# Designing a minibinder against an SMI1/KNR4 family protein

The target is an SMI1/KNR4 family protein from Bacillaceae.

Target sequence: MNNYNFLLKYIVNEDNTQNMKHEFYPLKKDEIKSAEERMGLSFPKELRNFYMTIGYGFMHRDLENQFNRLIDPHSVVDIRLREDFYEFDPDLELYEDDTKLVFFEIVEGFYLSIDFKEQSGKNAVYFVDTLICDSFGEFLMRYDQNSKFYYDLLES

Starting binder: MSANKIIRRIIRILLKRVNGDDDDDDDDDDDDDDDDYYYYRTKSPFRLVRIILIYLGPRISREEKKGILKIIKESGGDLAVVLKIVLSIVKKVQ

Folding the sequences together gives this model.
């Protein structure tokens, strides 16, 4: 059961004058739906719920030279469709498995993907073909606590 | 903070390229780790703009980003055009 309440404090607003560990930007429902219309698919359930309740943005903002970017809905679709800024991107050759959706950018051109297929209400997170977490929700909880928890898995 | 450092680094790279400066000896007082400088230094002007628009993206509408892309494509990625666009973007969001 996905509860993203532990991330609510990182949503940026007019009164937030200090940079937090993470920075999230709210999304309007129509922005999510229009991205799904472009893609011809609904976002994986756990990701869609994150967009609806938290938004998109950046995690571990104190880590230099890393995005750690939870990608906004329309940019996720640009990447999947190879459109706009992603039209001729050789890095995306590793991410052609259409059963998964690129949703997270560690550094420029290196991504994590979320599985469209659910297992017990959970969408797994992958680096290419390597399983990172059984659940997007679990990924966020572990990643919030430890910015490097999956690094050893990237080397396999 | 980190985003501002990266954006300034990208501007510096574009300035060096526009001026034809290819000095790879760095004897400055700069004690910073240069791994990120070399990483960004290998990227095309198009990729550098994309990185900047990712960091500044919440402040720039999707329509504005598409307009920027169109200008860069029409110029064929001309360095002076790219640098002018980058400086304009940074000035607008400050």

Every structure and outcome here is a computed prediction, and none comes from an experiment.

## Round 1: proline in place of Ala3, glutamine in place of Lys43, valine in place of Tyr55 and Pro58

Problem: In the starting binder, our first reference, Lys43 forms a salt bridge with target Glu108. Tyr55 rests on target Phe67, Pro58 meets target Tyr25, and Ala3 has no lasting partner. What do these mutations do?

Solution: The design is predicted to bind far worse. Val55 still meets target Phe67, but Pro3, Gln43 and Val58 hold no steady contacts, and the binder shifts. The lost loop contacts may contribute, although binder Arg41 now pairs with target Asp91 and Glu108.

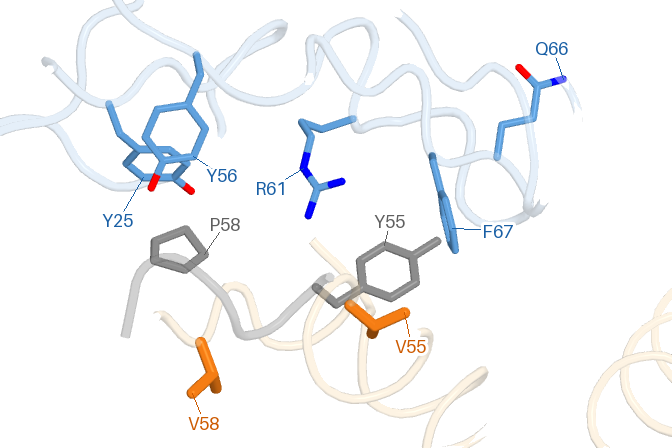
Valine in place of Tyr55 and Pro58 near target Tyr25 and Phe67, with old side chains gray, new ones orange and target residues blue. Only one of the repeated predictions is pictured each time, with dashes for its possible hydrogen bonds; the text goes by what most predictions agree on, which may be fewer bonds.

## Round 2: histidine in place of Arg50, asparagine in place of Lys66

Problem: Binder Arg50 lies against target Phe85 and Tyr86, hydrogen-bonds to the Phe85 backbone and pairs with target Asp89 and Glu108. Binder Lys66 pairs with target Asp84. Can shorter polar residues serve?

Solution: The modelled interface deteriorates sharply. His50 keeps the aromatic contacts without the hydrogen bond or salt bridges, and Asn66 only grazes target Asp84. This acidic surface probably needs long, positive side chains.

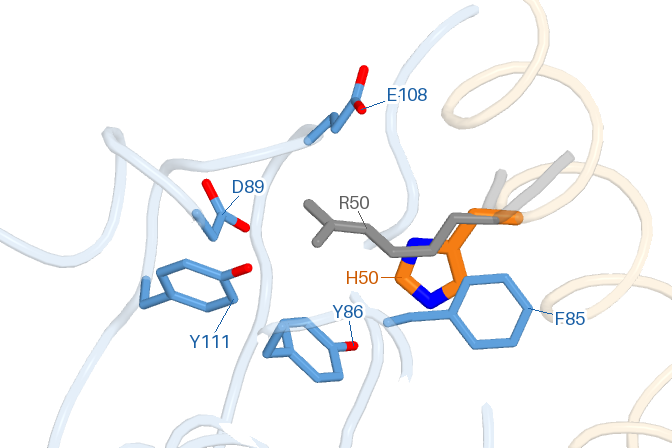
Histidine in place of Arg50, with target Phe85, Tyr86, Asp89 and Glu108.

## Round 3: asparagine in place of Tyr40, histidine in place of Arg47, valine in place of Ile54, arginine in place of Lys73

Problem: Binder Tyr40 brushes target Asn65, and Arg47 pairs with target Asp89, Asp91 and Glu108. Binder Ile54 sits against target Phe58, Phe67 and Arg69, while Lys73 pairs with target Glu87. How does the combination fare?

Solution: It underperforms badly in silico, with no reliable binding arrangement. Losing Arg47's charge is a plausible cause, but no mutation is tested alone.

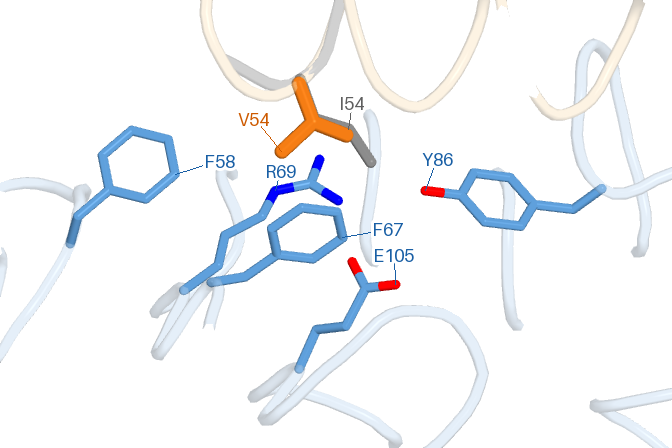
Valine in place of Ile54, with target Phe58, Phe67 and Arg69.

## Round 4: serine in place of Glu63, proline in place of Leu79

Problem: Neither binder residue touches the target consistently. Does replacing them matter?

Solution: Predicted binding is about the same, so the reference stays. Some contacts change elsewhere, but both new residues remain off the interface, which may explain the tolerance.

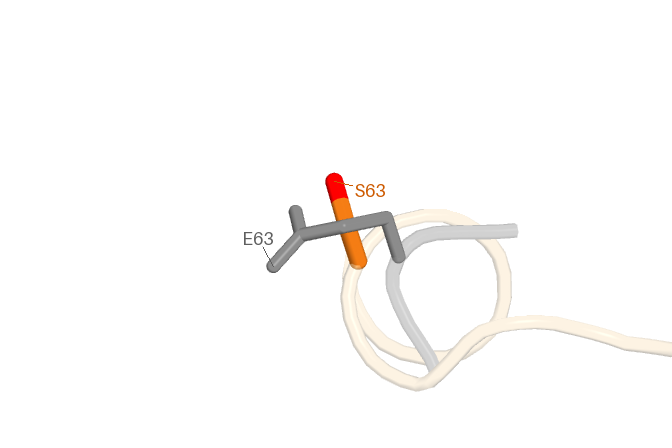
Serine in place of Glu63, with no target residue near enough to draw.

## Round 5: alanine in place of Lys43, valine in place of Leu53

Problem: Binder Lys43 pairs with target Glu108, and Leu53 leans on target Phe85. What happens when both shrink?

Solution: The mutations are expected to hurt. Val53 still reaches target Phe85, but Ala43 loses the salt bridge. A new hydrogen bond from binder Tyr39 to target Glu108 apparently cannot compensate.

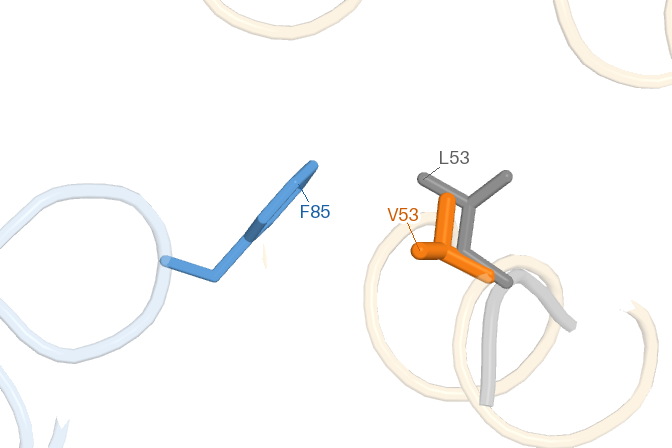
Valine in place of Leu53, beside target Phe85.

## Round 6: serine in place of Tyr40, histidine in place of Lys73

Problem: Binder Tyr40 skims target Asn65, while Lys73 forms a salt bridge with target Glu87. What follows from replacing them?

Solution: Predicted binding is far worse, and the binder cannot be placed with confidence. Histidine is shorter than lysine and mostly neutral, so it may suit target Glu87 poorly. Tyr40 could also support the binder's own fold.

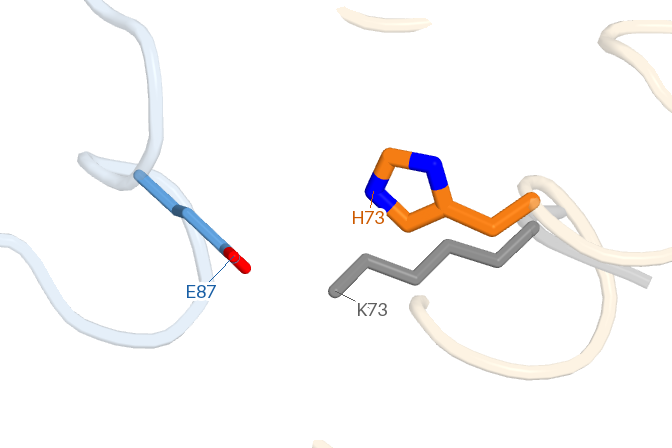
Histidine in place of Lys73, with target Glu87.

## Round 7: tyrosine in place of Lys43, methionine in place of Lys65

Problem: Binder Lys43 pairs with target Glu108, whereas Lys65 hardly reaches target Phe85. How do neutral replacements compare?

Solution: They underperform in silico. Tyr43 hydrogen-bonds to target Glu108, Met65 stays marginal, and binder Arg47 loses its salt bridge to target Asp89. Weaker charge pairing is the likely cost.

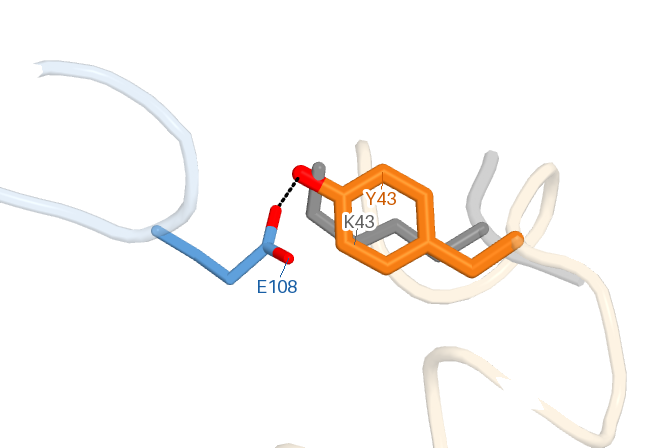
Tyrosine in place of Lys43, beside target Glu108.

## Round 8: glutamate in place of Lys43, isoleucine in place of Leu69

Problem: Binder Lys43 engages target Glu108, and Leu69 nestles against target Asp84 and Phe85. What do a reversed charge and different branching bring?

Solution: The modelled interface deteriorates severely, leaving no trustworthy contacts to inspect. Repulsion between binder Glu43 and target Glu108 is a reasonable suspect, though Ile69 may share the blame.

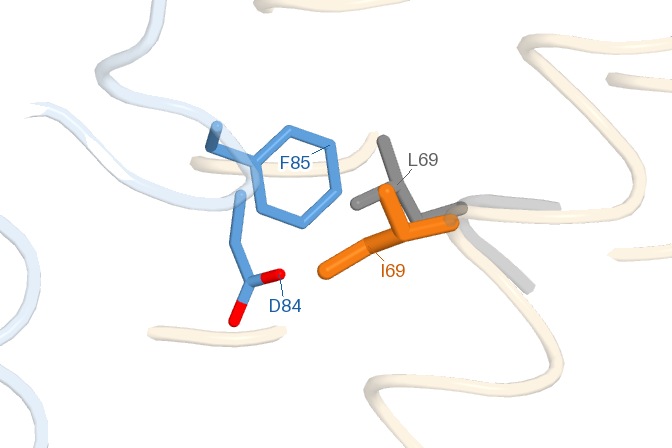
Isoleucine in place of Leu69, with target Asp84 and Phe85.

## Round 9: histidine in place of Ile6, leucine in place of Asp36, isoleucine in place of Arg50, phenylalanine in place of Leu53

Problem: Binder Asp36 touches target Asn65, which binder Ile6 only brushes. Binder Arg50 and Leu53 share target Phe85, with Arg50 also bridging to nearby target acids. Does a more hydrophobic face suit the site?

Solution: This set is expected to hurt greatly, and no dependable complex emerges. Isoleucine cannot supply Arg50's charge or side-chain hydrogen bond, a possible cause consistent with round 2.

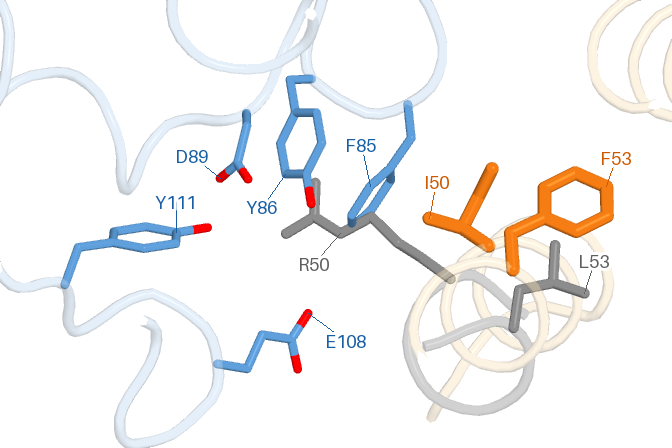
Isoleucine in place of Arg50 and phenylalanine in place of Leu53, with target Phe85, Asp89 and Glu108.

## Round 10: tyrosine in place of Lys43 and Lys65

Problem: Binder Lys43 has its salt bridge to target Glu108, and Lys65 grazes target Phe85. What do aromatic rings offer here?

Solution: The design is predicted to bind worse. Tyr43 contacts and hydrogen-bonds to target Glu108, and Tyr65 settles against target Phe85, but binder Arg47 again loses its bridge to target Asp89. Extra packing seems not to repay the lost charge pairing.

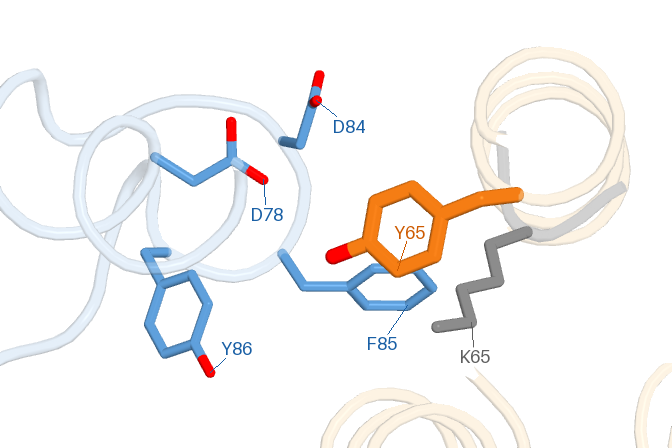
Tyrosine in place of Lys65, with target Asp84, Phe85 and Tyr86.

## Round 11: leucine in place of Lys5 and Ile54

Problem: Binder Lys5 pairs with target Glu64, and Ile54 fits against target Phe58, Phe67 and Arg69. Can leucine fill both positions?

Solution: The variant underperforms by a wide margin in silico. Leu5 loses the salt bridge, and Leu54 no longer meets target Phe58, which binder Tyr55 picks up. Either the missing charge or the altered shape could be responsible.

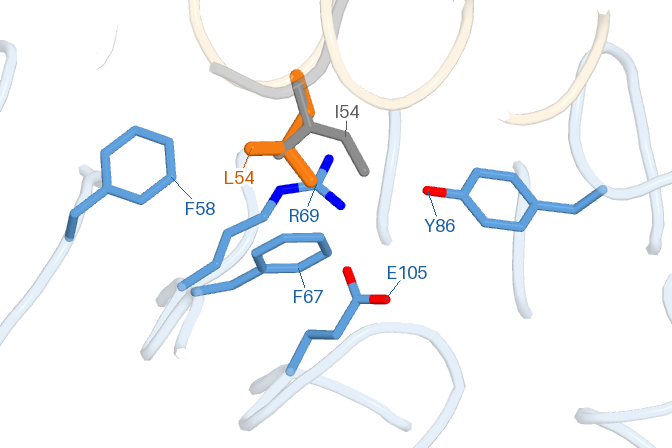
Leucine in place of Ile54, with target Phe58, Phe67 and Arg69.

## Round 12: lysine in place of Met1, aspartate in place of Ile54

Problem: Binder Met1 lightly touches target Asn19, and Ile54 contacts target Arg69 alongside Phe58 and Phe67. How are charges received there?

Solution: The modelled interface deteriorates. Lys1 has no steady partner. Asp54 gains a salt bridge to target Arg69, but loses target Phe58 and sits near negative target Glu105. Binder Arg50 also gives up its bonds to target Asp89 and the Phe85 backbone. These costs probably outweigh the new pairing.

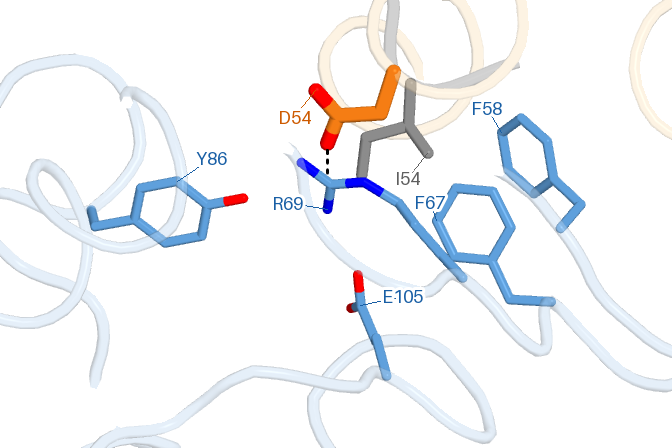
Aspartate in place of Ile54, with target Phe58, Arg69 and Glu105.

## Round 13: phenylalanine in place of Tyr40, glutamine in place of Arg50 and Tyr55, tyrosine in place of Ile54

Problem: Binder Tyr40 skims target Asn65, and Arg50 links target Phe85, Tyr86, Asp89 and Glu108. Binder Ile54 and Tyr55 share target Phe67. Where does this reshuffle lead?

Solution: It is predicted to bind far worse, with the binder's position uncertain. Neutralizing position 50 and crowding position 54 are both plausible reasons.

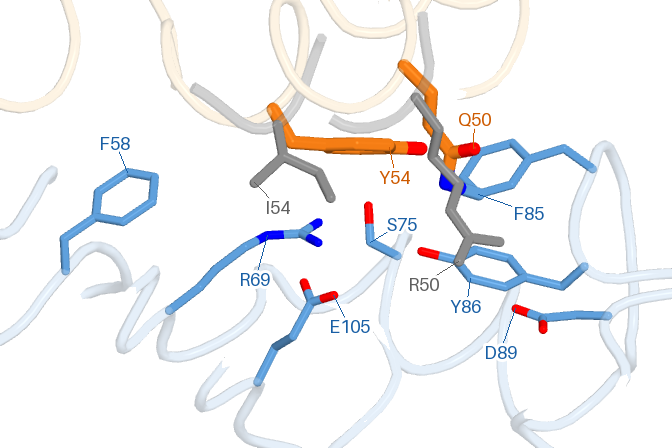
Tyrosine in place of Ile54 and glutamine in place of Arg50, with target Phe58, Arg69, Phe85 and Asp89.

## Round 14: methionine in place of Leu53, alanine in place of Tyr55

Problem: Binder Leu53 rests on target Phe85, and Tyr55 on target Phe67. What comes of making one more flexible and the other smaller?

Solution: The design outperforms the reference in silico and replaces it, carrying both mutations forward. Met53 keeps target Phe85, now joined by binder Val49, while Ala55 has no steady contact. Binder Met1 gains a backbone-to-backbone hydrogen bond with target Arg61. Methionine may fit the ring better, but the contacts do not settle which mutation helps.

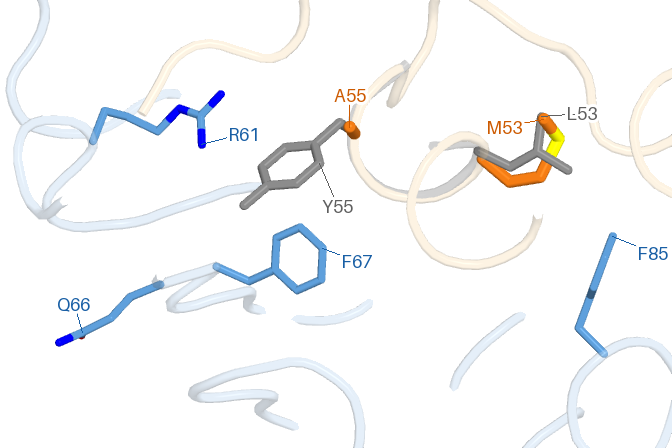
Methionine in place of Leu53 and alanine in place of Tyr55, with target Arg61, Phe67 and Phe85.

## Round 15: leucine in place of Tyr39 and Phe46, arginine in place of Lys43, valine in place of Ile54

Problem: In the new reference, Tyr39 hydrogen-bonds to the backbone of target Glu108, whose side chain pairs with binder Lys43. Binder Phe46 meets target Phe85, and Ile54 meets target Phe58, Phe67 and Arg69. What is the net effect?

Solution: The modelled interface improves, and this design becomes the reference. Arg43 lies against target Glu108 and forms salt bridges with both it and target Asp91. Leu46 and Val54 keep their predecessors' partners, while Leu39 only brushes target Glu108. Arginine's wider reach is a likely contributor, though it is not isolated.

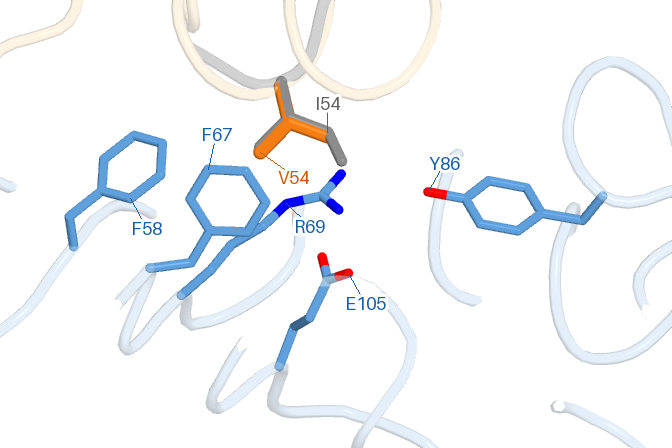
Valine in place of Ile54, with target Phe58, Phe67 and Arg69.

## Round 16: isoleucine in place of Val54, tyrosine in place of Lys73

Problem: Binder Val54 contacts target Phe58, Phe67 and Arg69, while Lys73 pairs with target Glu87. How do bulkier residues fare?

Solution: They are expected to hurt. Ile54 keeps the same partners, but Tyr73 offers target Glu87 only a hydrogen bond. The lost salt bridge is the more visible explanation, although valine may also fit better.

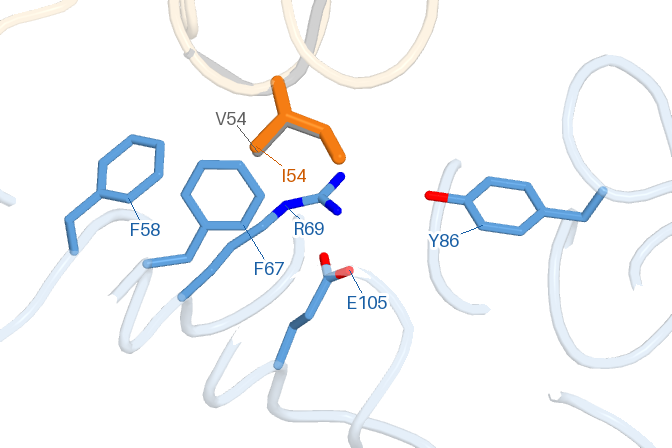
Isoleucine in place of Val54, with target Phe58, Phe67 and Arg69.

## Round 17: isoleucine in place of Arg50, aspartate in place of Arg62

Problem: Binder Arg50 still engages target Phe85, Tyr86, Asp89 and Glu108. Binder Arg62 touches target His74 and pairs with target Asp78 and Asp84, but lies near positive target Arg38. What happens without these arginines?

Solution: Predicted binding is far worse, with no credible placement of the binder. Any relief near target Arg38 is probably overwhelmed by lost salt bridges and new repulsion from the target's acids.

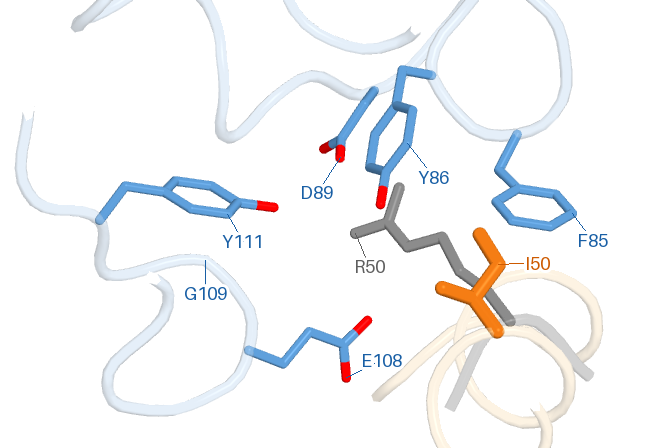
Isoleucine in place of Arg50, with target Phe85, Tyr86, Asp89 and Glu108.

## The final design

The round 15 design is the best overall and is predicted to bind far better than the start. It carries Met53 and Ala55 from round 14, plus Leu39, Arg43, Leu46 and Val54.

Final binder: MSANKIIRRIIRILLKRVNGDDDDDDDDDDDDDDDDYYLYRTRSPLRLVRIIMVALGPRISREEKKGILKIIKESGGDLAVVLKIVLSIVKKVQ

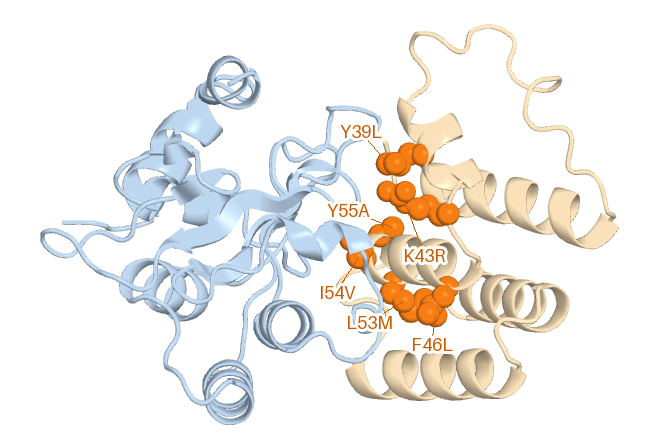
The whole final complex, with the target pale blue, the binder pale orange and side chains that differ from the start as orange spheres.

## What this target wants from a binder

The predictions favor long, positive side chains facing the target's acids. Binder Arg43, Arg47 and Arg50 serve the cluster of target Asp89, Asp91 and Glu108, with Arg50 also holding target Phe85 and Tyr86. Binder Arg62, Lys66 and Lys73 cover target Asp78, Asp84 and Glu87.

They also favor nonpolar packing around target Phe85, supplied by binder Leu46, Val49, Met53 and Leu69. A compact, beta-branched valine or isoleucine at binder position 54 suits target Phe58, Phe67 and Arg69, while binder position 55 can do without a ring.

Because the mutations come in groups, these preferences remain inferences. The predictions argue most consistently against neutralizing or reversing the binder's positive interface charges, especially at positions 43, 50 and 73, even when the replacement offers a hydrogen bond or extra packing.